Student: What surface of the target does this nanobody cover?

Tutor: A patch of strands and loops on MraZ, a transcriptional regulator from Paracoccaceae, mixing hydrophobic and charged side chains. All structures and binding outcomes here are computed, not measured.

Student: Here are the sequences, each numbered sequentially, without antibody numbering.

Target: MARRFRGESDHKVDAKGRVSIPASFRRVIEACDPEWTEGLPPRLIIVYGGATRNYLEGFTIEAMDEVDEKIARLPRASGRRRAMERLYSAQVIDTVVDETGRIVLPAKLREKIGLTNMAKFVASGDTFEIWEPDAYDASIEAYGDEDFDPNVDPSIYLDGDYD

Starting binder: QVQLQESGGGSVQAGGSLKLSCAASGRTFSRYPMGWFRQAPGQDREFVATISWSGNTYYADSVKGRFTISRDNAKNTGYLQMNSLKPEDTAVYYCAALRDAFSQDEDEAEYWGQGTQVTVSS

Here is the predicted structure of the unmutated complex.
Amino acid sequence: MARRFRGESDHKVDAKGRVSIPASFRRVIEACDPEWTEGLPPRLIIVYGGATRNYLEGFTIEAMDEVDEKIARLPRASGRRRAMERLYSAQVIDTVVDETGRIVLPAKLREKIGLTNMAKFVASGDTFEIWEPDAYDASIEAYGDEDFDPNVDPSIYLDGDYD
Amino acid sequence: QVQLQESGGGSVQAGGSLKLSCAASGRTFSRYPMGWFRQAPGQDREFVATISWSGNTYYADSVKGRFTISRDNAKNTGYLQMNSLKPEDTAVYYCAALRDAFSQDEDEAEYWGQGTQVTVSS
């Protein structure tokens, strides 16, 4: 039933890169894993690529299937398709949530985003993000682009008529 | 709970081939990454090959190009095809169900098999 992530929280990362995920995030991962039943480890995919990203992105199986469908609609030889395949097909790991509710973040992935002993889990709709906490705070303070005014309450975008 | 049992070990002359199998109990095996590790007498256990639940494979440099890891989730079984065997490949080979194939780390094993002996004579 729940197919979207909500909330944010900080979690300790041990020396081997194990970290508990939010319990509500686990329920979304389970709900979006075809053939998951109680007693099985739920599956997820972590995207670690993106030269400008300071975070890892966690995908449910259903969310990644949707991305794969979008990629398949692109021309096979296009540069855009190749770039998306590099990000969403090549620069990923597939993993599971273990019996104690933890995932493993390999050293290569932790080094890429500057993670040491704390990770921030941040909901982003049908995916979630894993950040070093100070880097996340810095990203919010630096946030701003041509399509978004950080000084305006973003709820105005729900109406769909804001320019 | 996963129980794992290796088979297919034995003695072979250098340059020969063997195929190891890892039969798993229950349906949970298909959800786990799996791997093969080996241990020669007096040595630490070392990584040989891992395969993720989606089929991505990783190999130790010493076996790359000679060994192939695979799995058949319908049969609840993993495999290690070992070609061009060398005396240095002599060891007890263990299969494992892992939390993570990418790290290639035995500490991520949740379940281990009992091991099967591979002996490669010169």
């Amino acid at each position: 039933m729940a197919r979207r992530f909500r909330g944010e929280s900080d979690h300790k990362v041990d020396a081997k890169g194990r970290v508990s995920i939010p319990a509500s995030f686990r329920r979304v991962i389970e709900a979006c894993d075809p053939e998951w039943t109680e007693g099985l480890p739920p599956r997820l995919i972590i995207v670690y690529g993106g030269a400008t990203r300071n975070y890892l992105e966690g995908f449910t199986i259903e969310a990644m299937d949707e991305v794969d469908e979008k990629i398949a609609r692109l021309p096979r030889a296009s540069g855009r398709r190749r770039a998306m395949e590099r990000l969403y097909s090549a620069q990923v790991i597939d993993t599971v949530v273990d019996e104690t509710g933890r995932i493993v973040l390999p050293a290569k992935l932790r080094e890429k985003i500057g993670l040491t002993n704390m990770a921030k889990f941040v909901a982003s709709g049908d995916t979630f993000e894993i950040w070093e906490p100070d880097a996340y705070d810095a990203s919010i303070e630096a946030y701003g682009d041509e399509d978004f005014d950080p000084n305006v309450d973003p709820s105005i975008y729900l109406d769909g008529d804001y320019d | 709970q996963v129980q794992l049992q290796e088979s297919g070990g034995g003695s072979v002359q250098a340059g020969g081939s063997l195929k190891l199998s890892c039969a798993a109990s229950g349906r949970t095996f298909s959800r786990y990454p799996m791997g093969w590790f080996r241990q020669a007498p007096g040595q630490d256990r070392e990584f040989v090959a891992t395969i993720s639940w989606s089929g991505n494979t990783y190999y130790a440099d010493s076996v790359k190009g000679r060994f192939t890891i695979s799995r058949d989730n319908a049969k609840n079984t993993g495999y290690l095809q070992m070609n061009s065997l060398k005396p240095e490949d002599t060891a007890v080979y263990y299969c494992a169900a892992l939390r993570d194939a990418f790290s290639q780390d035995e500490d991520e094993a949740e379940y281990w098999g009992q091991g099967t002996q591979v002996t490669v004579s010169s």

Binder Trp53 lies against target Arg43, Ile45, Ile61, Asp94 and Thr95, while Tyr111 hydrogen-bonds to target Glu99. Could you advise me whether Trp53→Asn with Tyr111→Asn weakens or strengthens the grip?

Tutor: It greatly weakens the predicted grip, leaving no reliable pose. Asparagine probably cannot cover the surface that tryptophan does, though either mutation could be responsible.

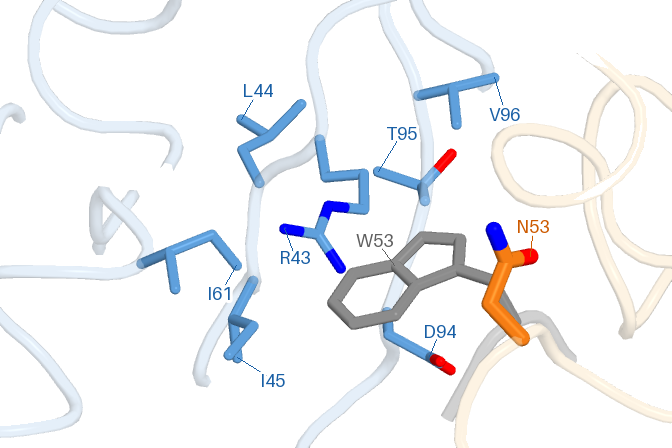
Trp53→Asn overlaid on the starting pose near target Arg43, Ile45 and Ile61, with the old side chain gray, the new orange and target residues blue. Here and below, any dashes link polar atoms that lie close in one sampled model; only those that persist from model to model count as bonds in the text.

Student: Tyr32 in CDR1 rests on target Pro41, and Ser54 in CDR2 hydrogen-bonds to target Asp94. Does Tyr32→Ser with Ser54→Tyr weaken or strengthen binding?

Tutor: It weakens predicted binding sharply, and the placement becomes uncertain. Losing one ring or crowding another beside Asp94 might explain it.

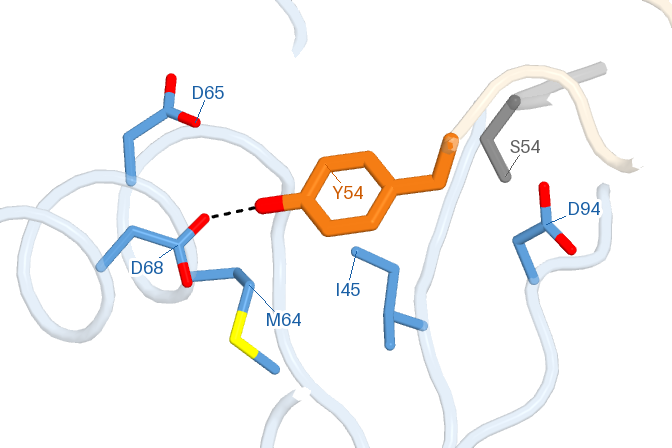
Ser54→Tyr near target Ile45, Met64 and Asp94.

Student: Ser103 in CDR3 grazes target Val104 and Pro106. Which way does affinity move with Ser103→Leu?

Tutor: Downward, in the prediction. Leucine settles on Val104, but binder Phe102 loses target Leu109, so this version of the loop may accommodate the bulk poorly.

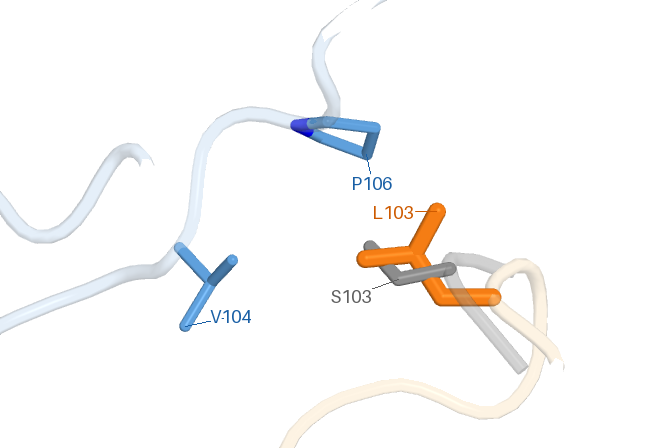
Ser103→Leu beside target Val104 and Pro106.

Student: Asp100 in CDR3 sits against target Val104. Does the Asp100→Asn candidate lose or gain affinity?

Tutor: Neither, as modelled. Asparagine makes only glancing contacts. Binder Tyr32 gains target Val96 while binder Glu108 loses its salt bridge to target Arg18, perhaps an even trade. The starting design remains the running best.

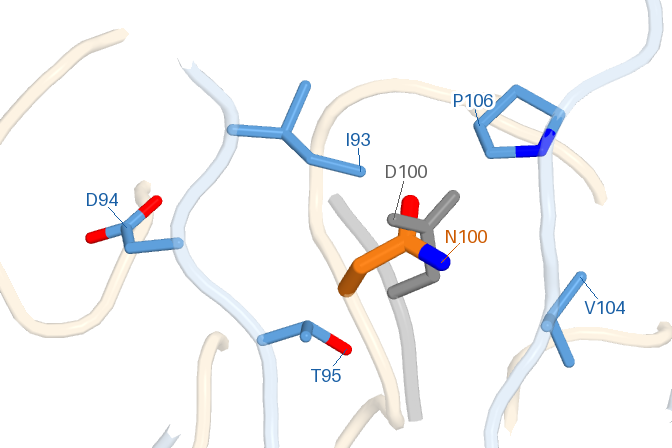
Asp100→Asn near target Thr95, Val104 and Pro106.

Student: Binder Phe102 contacts target Ile93, Pro106, Lys108 and Leu109. Ser54 bonds to target Asp94, Asn56 brushes it, and Ser103 makes only light contact. What do Ser54→Gln, Asn56→Arg, Phe102→Leu and Ser103→Gly together do to the grip?

Tutor: The computed grip is far weaker, without a trustworthy pose. Losing the aromatic ring is one plausible cause among several.

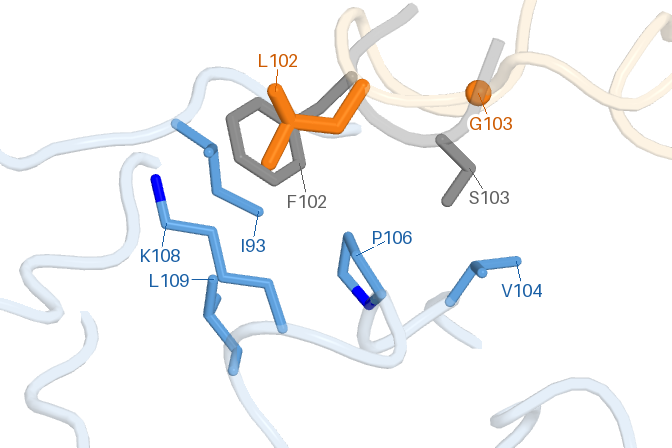
Phe102→Leu and Ser103→Gly near target Ile93, Pro106 and Leu109.

Student: Does Asn56→Arg alone, replacing that faint CDR2 contact with target Asp94, weaken or strengthen binding?

Tutor: Neither; predicted binding is steady. Arginine reaches the backbone of target Ala90 and Val92, but those hydrogen bonds may only repay the cost of shedding water. It is not kept.

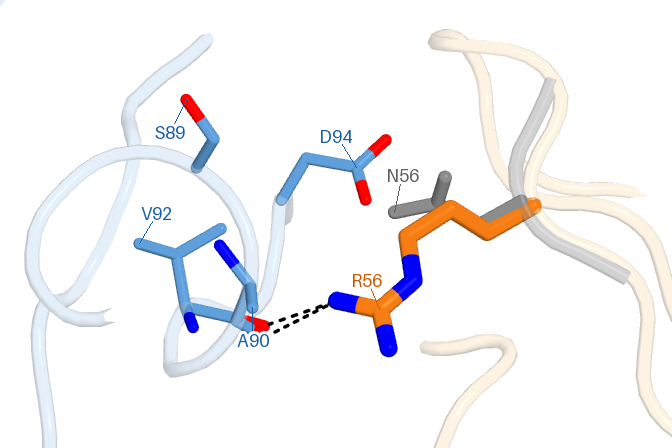
Asn56→Arg near target Ser89, Ala90, Val92 and Asp94.

Student: Ala101 in CDR3 has no lasting target contact. Where does affinity go with Asn56→Arg plus Ala101→Val?

Tutor: Upward, by prediction, making this the running best. Arg56 forms the same bonds, and Val101 has no steady contact. Since arginine alone was neutral, valine appears to make the difference, perhaps by shaping the loop.

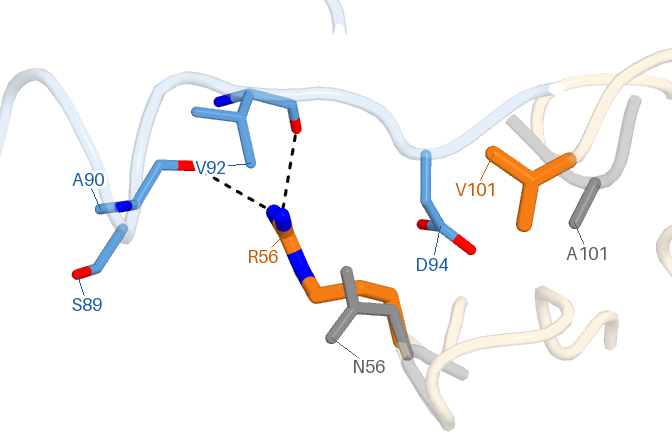
Asn56→Arg and Ala101→Val, with target Ala90, Val92 and Asp94.

Student: Binder Arg31 forms a salt bridge with target Asp33 and bonds to the backbone of target Glu35 and Pro41. Binder Arg99 pairs with target Asp98. Does Arg31→Asp with Arg99→Lys lose or gain affinity?

Tutor: It loses much predicted affinity, and no dependable pose emerges. Lysine keeps its charge, so I suspect the reversal near Asp33, though neither mutation is isolated.

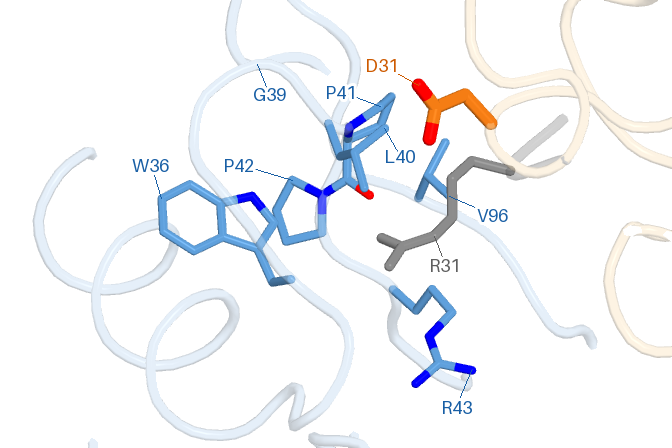
Arg31→Asp overlaid on the running best's pose near target Leu40, Pro41 and Arg43.

Student: Ser103 now has no steady target contact. Does Ser103→Ala weaken or strengthen the grip?

Tutor: It strengthens the modelled grip and is carried forward. Alanine makes no steady contact either, so the effect is presumably indirect; binder Glu110 gains a salt bridge to target Arg18.

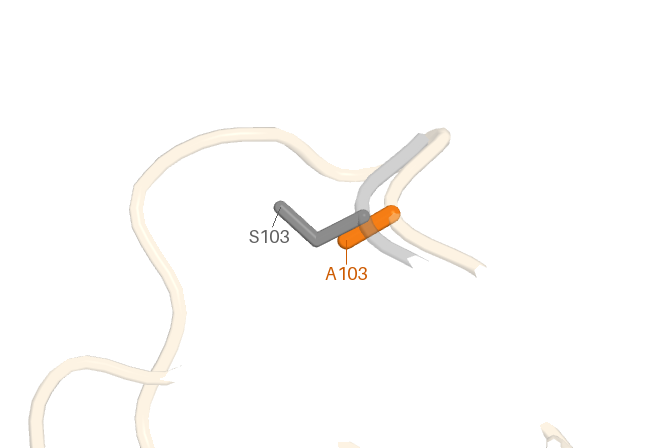
Ser103→Ala, with no target residue close enough to draw.

Student: Asp100 now lies against target Val104 and Pro106. What does Asp100→Asn do to binding here?

Tutor: It weakens predicted binding greatly. Asparagine keeps only Val104, and binder Arg99 sits near the like-charged target Arg18. The same mutation was neutral earlier, so its effect seems to depend on the surrounding residues.

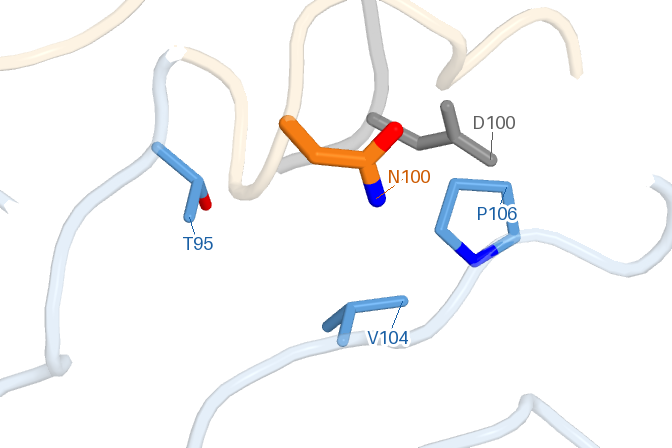
Asp100→Asn near target Thr95, Val104 and Pro106.

Student: Ser52 in CDR2 hydrogen-bonds to target Asp94. Which direction does affinity take with Ser52→Arg?

Tutor: Steeply downward in the model, despite a new salt bridge to Asp94. Binder Glu110 loses target Arg18, and binder Arg99 lies near target Lys16 and Arg18. The long side chain may displace the binder.

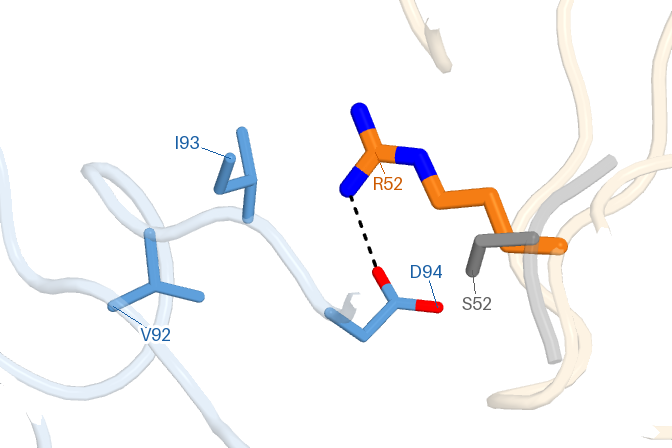
Ser52→Arg beside target Val92, Ile93 and Asp94.

Student: Binder Pro33 and Ala103 lack steady contacts, Arg99 skims target Arg18 and Val104, and Asp100 touches target Val104 and Pro106. Does combining Pro33→Ala, Arg99→Pro, Asp100→Asn and Ala103→Leu lose or gain affinity?

Tutor: It gains predicted affinity, and all four are kept. Pro99 bonds through its backbone to target Thr95. Asn100 fits against target Ile93, Thr95 and Pro106 and bonds to the backbone of Val104. Leu103 covers Val104 and Pro106, while Ala33 stays clear. Proline may reshape CDR3 to suit residues that previously did not help, but no single mutation can take the credit.

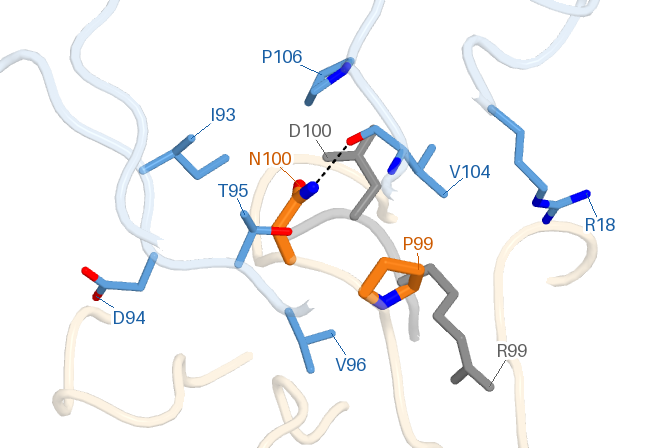
Asp100→Asn and Arg99→Pro near target Ile93, Thr95, Val104 and Pro106.

Student: Thr28 in CDR1 touches target Pro41, and Phe102 contacts target Tyr48, Ile93, Pro106 and Leu109. How does the grip respond to Thr28→Ala with Phe102→Leu?

Tutor: The predicted grip weakens. Alanine retains Pro41, but leucine loses Tyr48 and Leu109, suggesting it is too small for this hydrophobic patch.

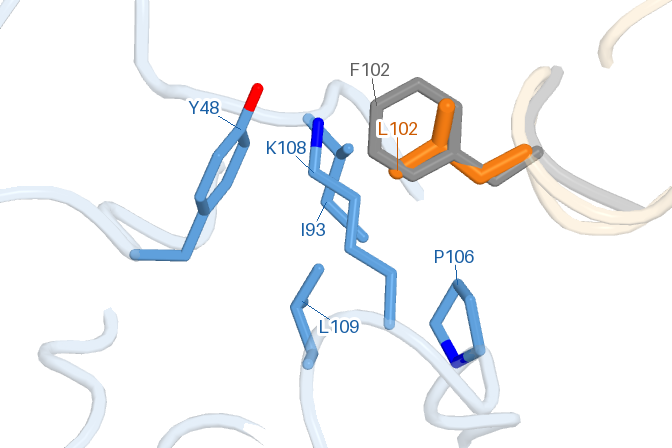
Phe102→Leu among target Tyr48, Ile93, Pro106 and Leu109.

Student: Thr28 still touches target Pro41, and Tyr32 rests on target Val96. Does Thr28→Met with Tyr32→Val weaken or strengthen binding?

Tutor: It weakens computed binding substantially. Methionine keeps Pro41, but valine has no steady contact, and binder Asp107 loses its salt bridge to target Lys16. Tyrosine's reach may matter, although both candidates replacing it carry another mutation.

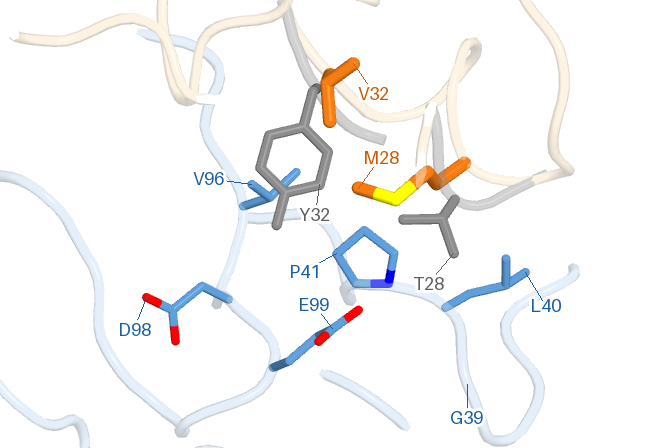
Thr28→Met and Tyr32→Val near target Leu40, Pro41 and Val96.

Student: Ser54 hydrogen-bonds to target Asp94, while Asp105 in CDR3 has no stable contact. Which way does affinity move with Ser54→Gly and Asp105→Glu?

Tutor: Upward, as predicted, giving a new running best. Glycine bonds to Asp94 through its backbone, and Glu105 makes no steady contact. Glycine might ease the CDR2 turn, but the contacts do not explain the gain.

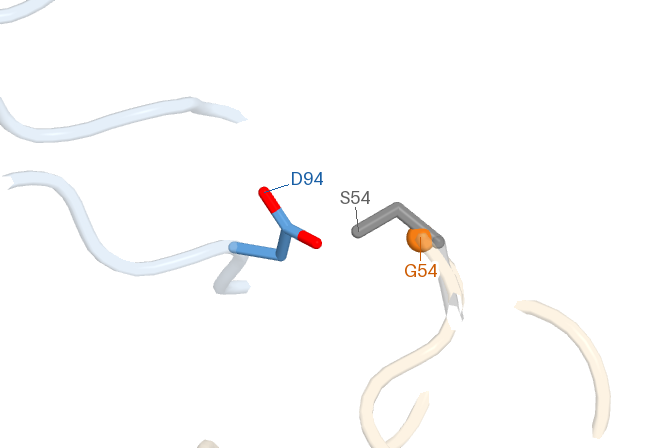
Ser54→Gly beside target Asp94.

Student: Asn100 fits against target Ile93, Thr95 and Pro106 and bonds to target Val104. Does Asn100→Ser lose or gain affinity against the running best?

Tutor: It loses heavily in the prediction. Serine only grazes Ile93 and Pro106, and is probably too short to preserve the packing and backbone bond.

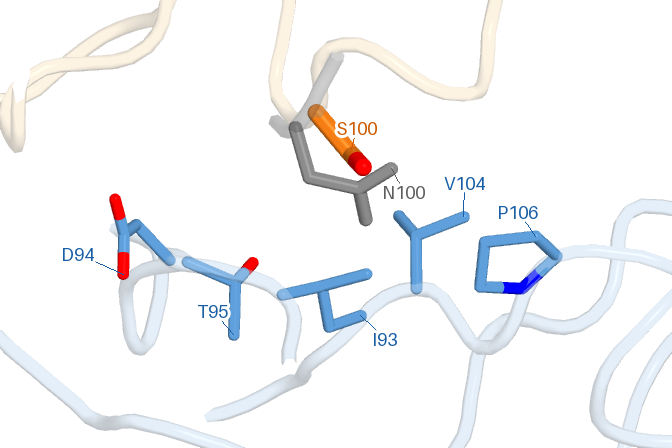
Asn100→Ser near target Ile93, Thr95, Val104 and Pro106.

Student: Which design is best overall?

Tutor: The one carrying Pro33→Ala, Ser54→Gly, Asn56→Arg, Arg99→Pro, Asp100→Asn, Ala101→Val, Ser103→Leu and Asp105→Glu. It is predicted to bind far better than the start, with a confidently modelled interface.

Its sequence: QVQLQESGGGSVQAGGSLKLSCAASGRTFSRYAMGWFRQAPGQDREFVATISWGGRTYYADSVKGRFTISRDNAKNTGYLQMNSLKPEDTAVYYCAALPNVFLQEEDEAEYWGQGTQVTVSS

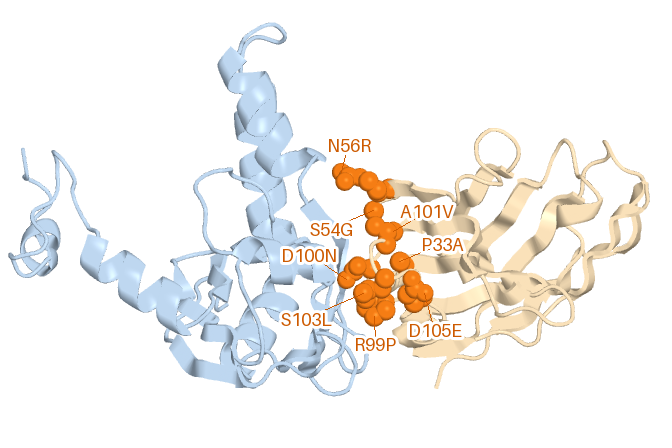
The final complex, with the target pale blue, the binder pale orange and side chains differing from the start as orange spheres.

Student: So what does this target want from a binder?

Tutor: The predictions favor aromatic anchors: binder Trp53 against target Ile45 and Ile61, Phe102 against target Tyr48, Ile93 and Leu109, and Tyr32 on target Val96. They favor small residues at binder positions 52 and 54 around target Asp94. The best design also pairs binder Arg31 with target Asp33 and binder Asp107 with target Lys16, while Arg56 bonds to the target backbone.

In CDR3, they favor Pro99, Asn100, Val101 and Leu103 as a set, since asparagine and leucine do not help when introduced alone. They disfavor shortening Asn100 or forcing arginine into position 52, and, less certainly, shrinking the aromatics, enlarging position 54 or reversing the charge at position 31.